Q: The target is a probable ribosomal RNA small subunit methyltransferase A from the Asgard group.

Target sequence: MSELIIKTRDALLQAGISPRKSLSQNFLINKDVLNRQIKYANLTEEDIVLEIGGGTGLLTEQLAKAAGKVYSIEYDRKLAQYLKRKFHSHNNVTILAGDALKLDYPKVTKFIANLPYHISSPITFRLLDHDFELAIFMYQYEFARRMVAKPRTADYSRLSANLQFQAEVEILERVPRNCFLPMPKVDSALVQIKLRKEELPISKKYYRITSRILFNTKNKFVCSVLYDYFKRIIPKEERIVFKRQLDESLSFAKSRVRELSVEDLVKTTGEIMEFLQASNQLNLLK

Starting minibinder: MKSPEELLKMSLEELAEYLYRNFGLEEAIKVLKDFVRYVKKNTGMSYQAFDDYMQGLWEFFEEYFGKDDAYEMFRIGLETFEKSR

In silico complex, binder last:
Amino acid sequence: MSELIIKTRDALLQAGISPRKSLSQNFLINKDVLNRQIKYANLTEEDIVLEIGGGTGLLTEQLAKAAGKVYSIEYDRKLAQYLKRKFHSHNNVTILAGDALKLDYPKVTKFIANLPYHISSPITFRLLDHDFELAIFMYQYEFARRMVAKPRTADYSRLSANLQFQAEVEILERVPRNCFLPMPKVDSALVQIKLRKEELPISKKYYRITSRILFNTKNKFVCSVLYDYFKRIIPKEERIVFKRQLDESLSFAKSRVRELSVEDLVKTTGEIMEFLQASNQLNLLK
Amino acid sequence: MKSPEELLKMSLEELAEYLYRNFGLEEAIKVLKDFVRYVKKNTGMSYQAFDDYMQGLWEFFEEYFGKDDAYEMFRIGLETFEKSR
């Protein structure tokens, strides 16, 4: 096995974590993958990096050599204390002990993370609230597949549509589960995330509401899902006319939700908004 | 207090409003955990389907509880689902 297994075990011992205890995280132990993470990040001395999940500091070391400044968030108190000792003499490394979902992030140019399974969605959407040039995140492979999924595929979901509305996402490589200690249940992936540079083509609020409504039943026709939503709100005697007028306004009324690209969802959002605004009913889209 | 089964029948907005109006944050989180355990045990929902459900619910949590608390509730929901049997 790699020298990184030995380094990982030594770091855990120095942190005061028993080698026989069940670990709550999976540590990357493959040197080639670690080197490719750095390569994908395309770092220069002008980069300010936020690392989420500093772990045993193996990636942090490489980031410190390549970037002008590194902030590393570590949730585990023992590991955070260890990292502060390890990097005490590194003028360009700051260890932030705490929760990546709660801490205020410094201004950075790039993000890099090896994410635990249970925070992948919330941390990804939190990332989108920040400005940055590039993020290189490790996800479980199935989650990464949903992030990049295209219409008409099984993995295409609300996650796909909402993330791709704000960002370009790409799977850079699949990472076998044996690259981690302890070995996780599934493979991982390195994912590249770049914010779209253009202004959003439509209100994020209304796009997210529309996608939420539509993806409730992604195998149904757009018109059917929208009627199921609005009929709960529209008086019974008005529903037939409302449905007919709404359907006539929708370019994709007879498409199934799973078939709609992000561009199609943007257009559909705009059509719904325009239809409702014409009768001063935009408040119904909530 | 409504049962987890009754909560599952609510719309996402109704569920978020119920938690906000009837409980302080700590108790709302306890009720959310019990609900999530019920969903895991009784529905056969995959993690990916539950993550998608929580993403929708999170938007209403943000509206009622504020941004930071909504992120925490989102995380707690996912953690509870993963850890439950």

A: All structures and outcomes here are computed predictions, with no binding measurements behind them.

Q: What does leucine in place of the binder's Asp51 do?

A: It is predicted to weaken binding greatly. Asp51 hydrogen-bonds to the target's Ser121 and forms a salt bridge with its Arg146. Leucine can do neither, which may be why the mutant finds no reliable placement.

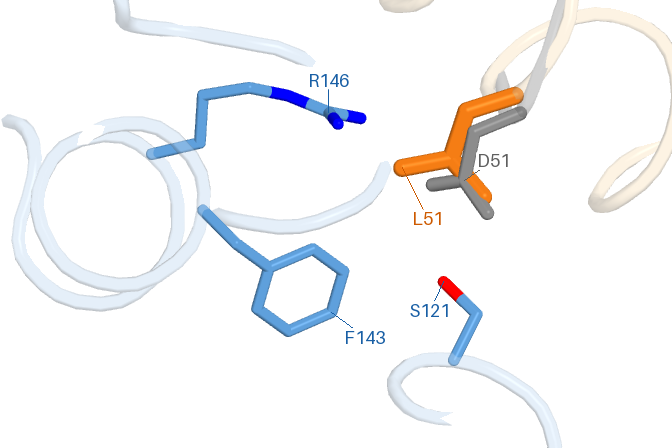
Leucine in place of Asp51, overlaid on the parent's pose near Ser121 and Arg146, with the old side chain gray, the new orange and target residues blue. Throughout, dashed lines are the polar contacts of just the one model drawn; some don't hold up in repeat predictions, and the text doesn't count them.

Q: And tyrosine in place of the binder's Arg75?

A: That ranks far lower, with no dependable pose. Arginine pairs with the target's Asp99 and rests against Leu101 and Ile119. A rigid ring may be hard to fit there.

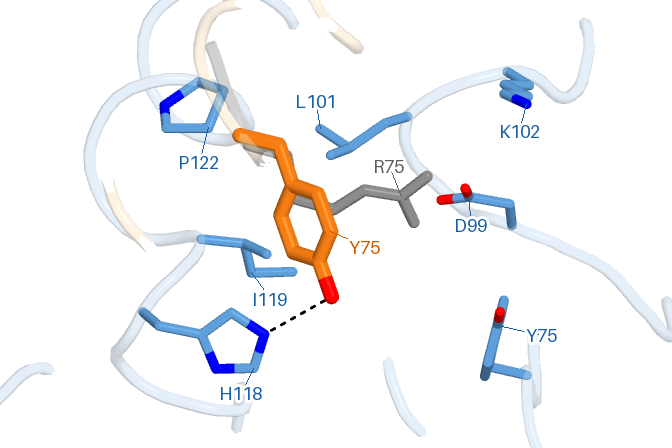
Tyrosine in place of Arg75, near the target's Asp99, Leu101 and Ile119.

Q: What about alanine in place of Arg75?

A: This ranks far higher and becomes the parent sequence. Alanine gives up the salt bridge and only grazes the target, but it removes a positive charge beside the target's Lys102. The binder's Tyr71 gains contacts with the target's Leu101 and Phe125, while its Leu78 leaves Pro122. Since tyrosine also removes the charge, small size probably matters.

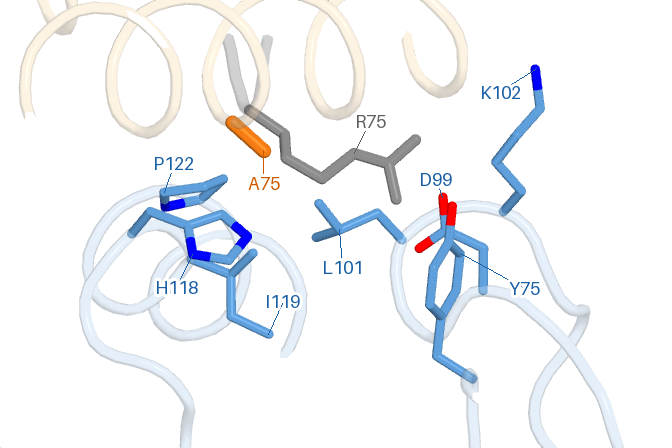
Alanine in place of Arg75, near the target's Leu101, Lys102 and Pro122.

Q: Does threonine in place of the binder's Ser11 matter?

A: The ranking hardly moves, and the parent stays. This loop serine has no steady target contact, and threonine merely brushes the target's Arg232.

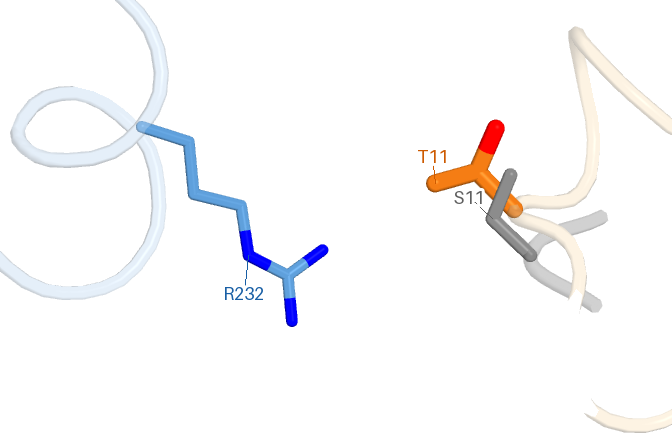
Threonine in place of Ser11, near the target's Arg232.

Q: How about glutamine in place of the binder's Glu62, valine in place of Leu78 and leucine in place of Glu82?

A: Together they are expected to hurt badly, leaving the pose uncertain. Leu78 lies against the target's His118, Glu82 skims it, and Glu62 has no lasting contact. Such sparse contacts do not explain the drop.

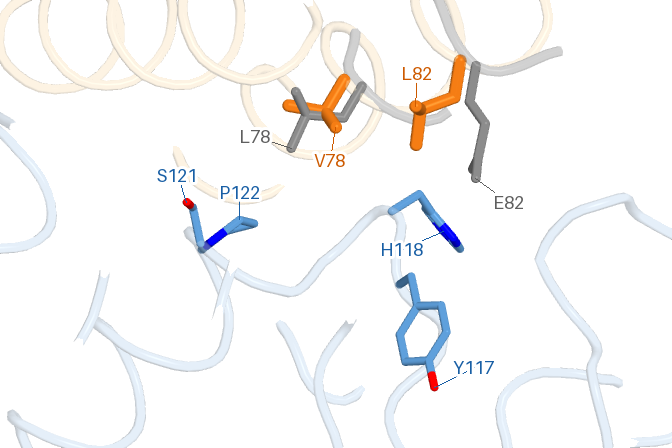
Valine in place of Leu78 and leucine in place of Glu82, near the target's Tyr117 and His118.

Q: And serine in place of the binder's Gln55, with leucines in place of Tyr71 and Phe74?

A: The mutant ranks far lower and lacks a convincing pose. Gln55 contacts the target's Phe125 and Arg158, Phe74 covers Ser121 and Pro122, and Tyr71 spans Leu101, Pro122, Phe125 and Arg126 while hydrogen-bonding to Asp129. Shrinking them all plausibly strips away too much packing.

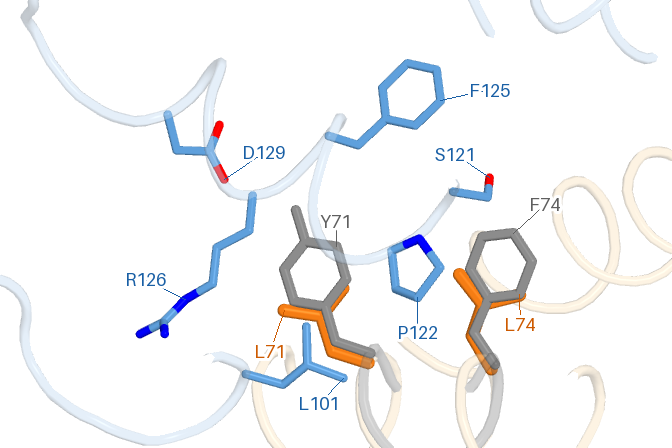
Leucines in place of Tyr71 and Phe74, near the target's Pro122, Phe125 and Asp129.

Q: What of isoleucine in place of the binder's Glu59, asparagine in place of Glu62 and aspartate in place of Glu72?

A: Predicted binding is much weaker, with no clear docking position. Isoleucine cannot keep Glu59's salt bridges to the target's Arg208 and Arg212, and aspartate shortens the acid that reaches its Lys102. Position 62 has no steady contact to lose, but no mutation can be singled out.

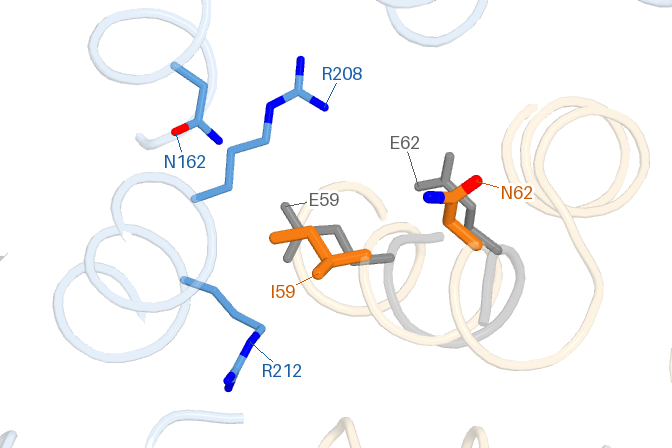
Isoleucine in place of Glu59 and asparagine in place of Glu62, near the target's Arg208 and Arg212.

Q: Methionine in place of the binder's Phe74?

A: It is expected to hurt greatly, and no trustworthy pose emerges. Methionine is also hydrophobic, but its flexible chain may be a poor substitute for a flat ring against the target's Ser121 and Pro122.

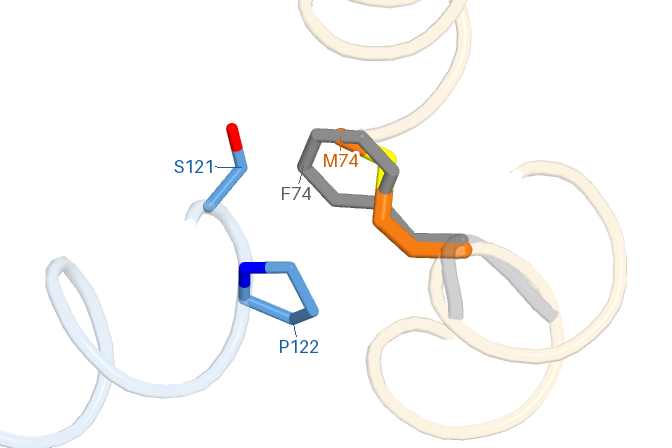
Methionine in place of Phe74, near the target's Ser121 and Pro122.

Q: Serine in place of the binder's Glu72?

A: That is expected to help, and it carries forward. Glutamate's salt bridge to the target's Lys102 gives way to glancing contacts, while the binder's Asp68 now lies against that lysine and its Tyr71 loses a hydrogen bond to the target's Arg126 backbone. A smaller residue may let this helix settle better.

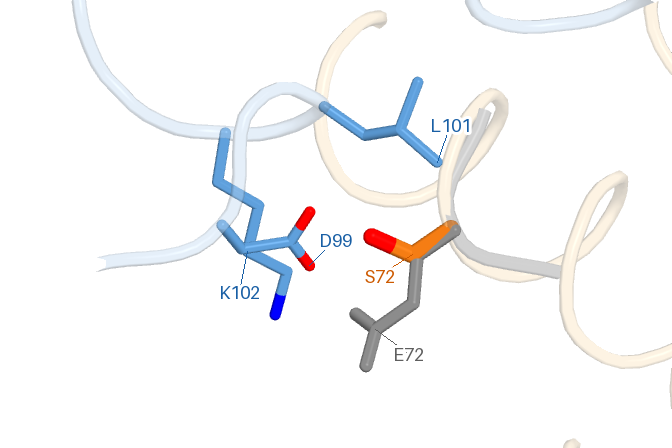
Serine in place of Glu72, near the target's Asp99, Leu101 and Lys102.

Q: What does leucine in place of the binder's Gln55 change?

A: It ranks about level, so glutamine stays. Leucine keeps the contacts with the target's Phe125 and Arg158 and adds Leu159. Gains at the binder's Gln48 may be offset by losses at its Phe60 and Asp69.

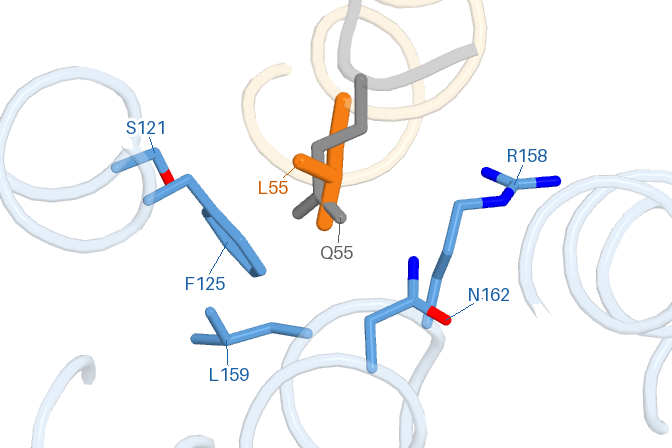
Leucine in place of Gln55, near the target's Phe125, Arg158 and Leu159.

Q: And phenylalanine in place of the binder's Tyr47, arginine in place of Glu59 and tyrosine in place of Lys67?

A: The combination ranks far lower, with its placement unresolved. Tyr47 rests on the target's Tyr117, while Glu59 and Lys67 pair with its Arg212 and Asp129. Losing those salt bridges and setting arginine against arginine are plausible causes.

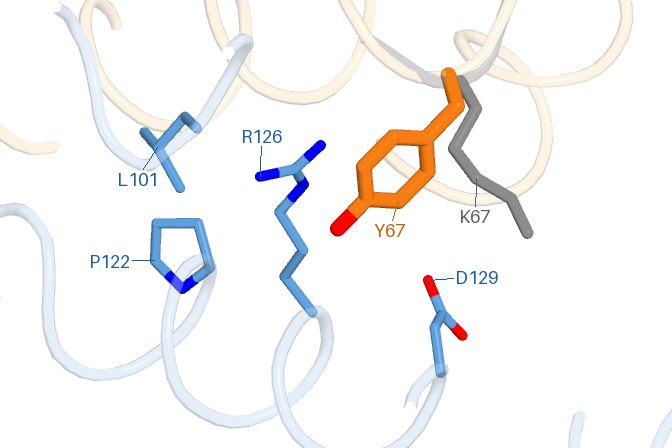
Tyrosine in place of Lys67, overlaid on the parent's pose near the target's Arg126 and Asp129.

Q: What about proline in place of the binder's Leu12, arginine in place of Tyr71 and glutamate in place of Ser72?

A: These are predicted to weaken binding sharply, and the pose becomes unreliable. Proline could disturb the helix where Leu12 meets the target's Arg212, and arginine trades Tyr71's broad packing for a positive charge near the target's Arg126. Glutamate reverses a helpful mutation, so all could contribute.

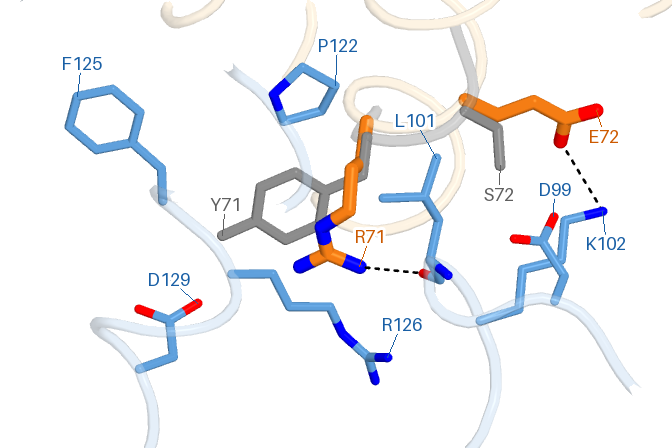
Arginine in place of Tyr71 and glutamate in place of Ser72, near the target's Lys102, Phe125 and Arg126.

Q: Tryptophan in place of the binder's Phe74?

A: It is predicted to strengthen binding and joins the parent sequence. The larger ring still covers the target's Ser121 and Pro122 and now reaches Phe125, while the binder's Trp58 trades contact with Phe125 for Arg208. Given the methionine result, a broad aromatic face seems to suit this patch.

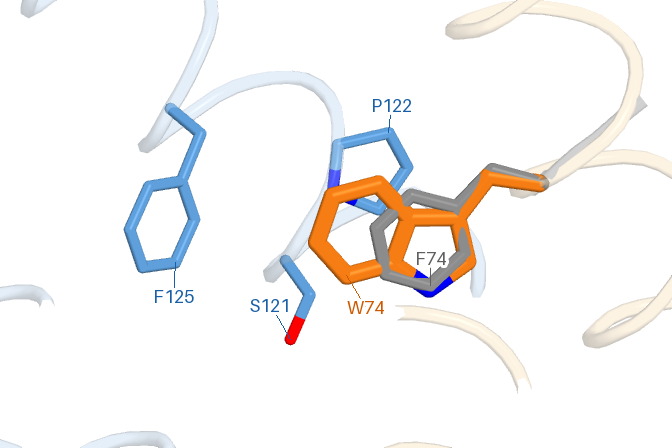
Tryptophan in place of Phe74, near the target's Ser121, Pro122 and Phe125.

Q: Serine in place of the binder's Asp68?

A: No real change is expected, and aspartate remains. It touches the target's Lys102 and pairs with Arg126, but also sits near the like-charged Asp104. Serine drops both attraction and repulsion, which may cancel.

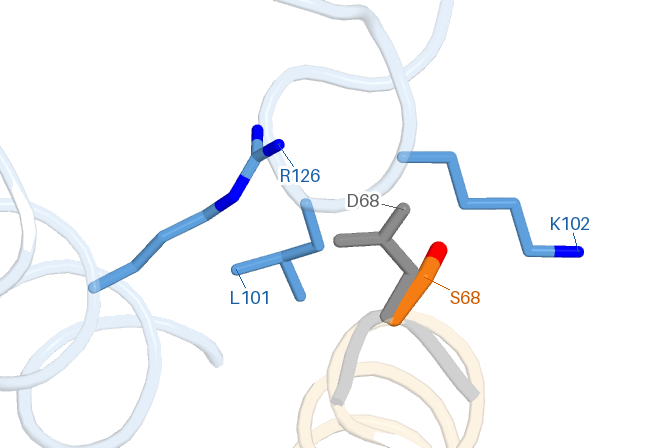
Serine in place of Asp68, near the target's Lys102 and Arg126.

Q: How do threonine in place of the binder's Ser11, alanine in place of Gln48 and asparagine in place of Leu78 fare?

A: They rank higher, and all are kept. Positions 48 and 78 still touch the target's Arg146 and His118 respectively, and threonine grazes Arg232. The binder's Gln55 regains a hydrogen bond to the target's Asn162, while its Glu13 loses a salt bridge to Lys286. Threonine alone was neutral earlier, but the source of the gain is unclear.

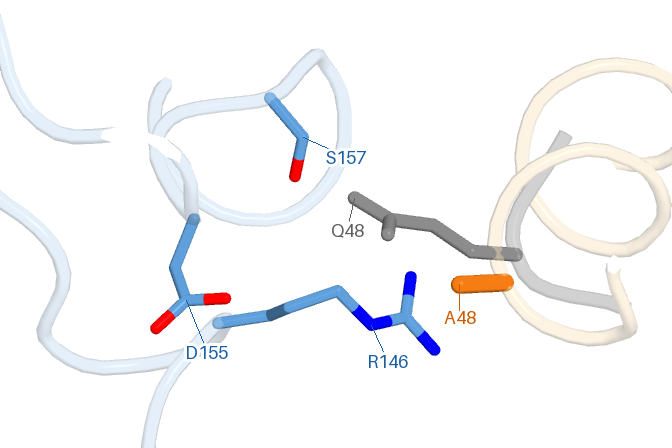
Alanine in place of Gln48, near the target's Arg146 and Ser157.

Q: And tyrosine in place of the binder's Glu59, glutamate in place of Ala75 and arginine in place of Glu82?

A: The mutant ranks much lower and has no credible pose. It loses Glu59's salt bridge to the target's Arg212, returns bulk to position 75 near the target's Asp99, and reverses a charge beside its His118. Any of these might contribute.

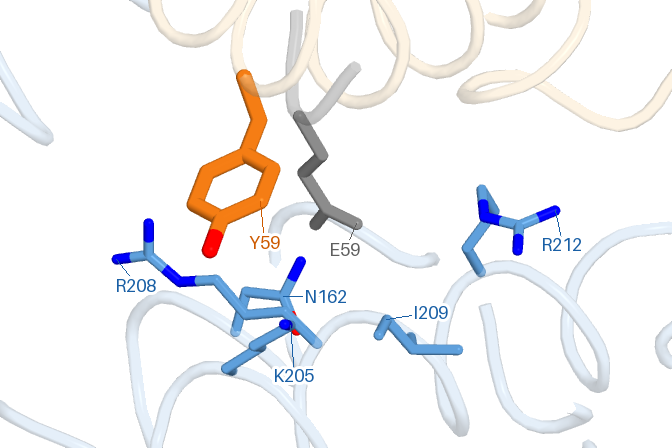
Tyrosine in place of Glu59, near the target's Arg208 and Arg212.

Q: What about phenylalanine in place of the binder's Tyr47 by itself?

A: It ranks about the same, so tyrosine stays. The ring still lies on the target's Tyr117, and the lost hydrogen bond to that residue's backbone seems dispensable. This points toward positions 59 and 67 as the trouble in the earlier combination.

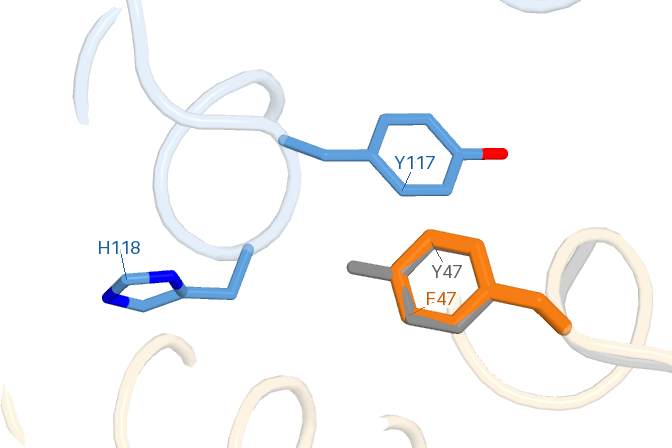
Phenylalanine in place of Tyr47, near the target's Tyr117 and His118.

Q: Which design ranks highest overall?

A: The one with Thr11, Ala48, Ser72, Trp74, Ala75 and Asn78, which ranks far above the start and has a confidently predicted interface.

Its sequence: MKSPEELLKMTLEELAEYLYRNFGLEEAIKVLKDFVRYVKKNTGMSYAAFDDYMQGLWEFFEEYFGKDDAYSMWAIGNETFEKSR

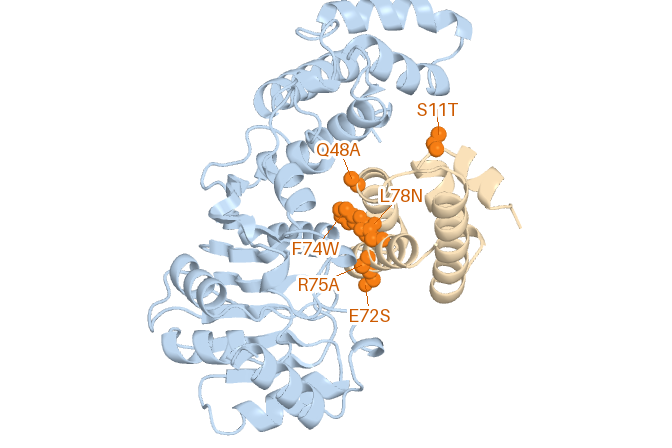
The final complex, with the target pale blue, the binder pale orange and side chains that differ from the start as orange spheres.

Q: What does this target want from a binder?

A: The predictions favor aromatic rings over the target's Pro122 and Phe125, especially tryptophan at binder position 74, alongside Tyr71. They favor small residues at binder positions 72 and 75, near the target's Leu101 and Lys102, even at the cost of salt bridges. Around this core, the binder's Asp51 pairs with the target's Arg146, Asp52 with Arg158, Glu59 with Arg212 and Lys67 with Asp129, though only Asp51 is tested alone. Binder positions 11, 47, 55 and 68 tolerate the substitutions tried singly.

The predictions argue against leucine at 51, methionine at 74 and bulk at 75. Replacing Glu59 or Tyr71 also looks risky, although that evidence comes only from combined mutations.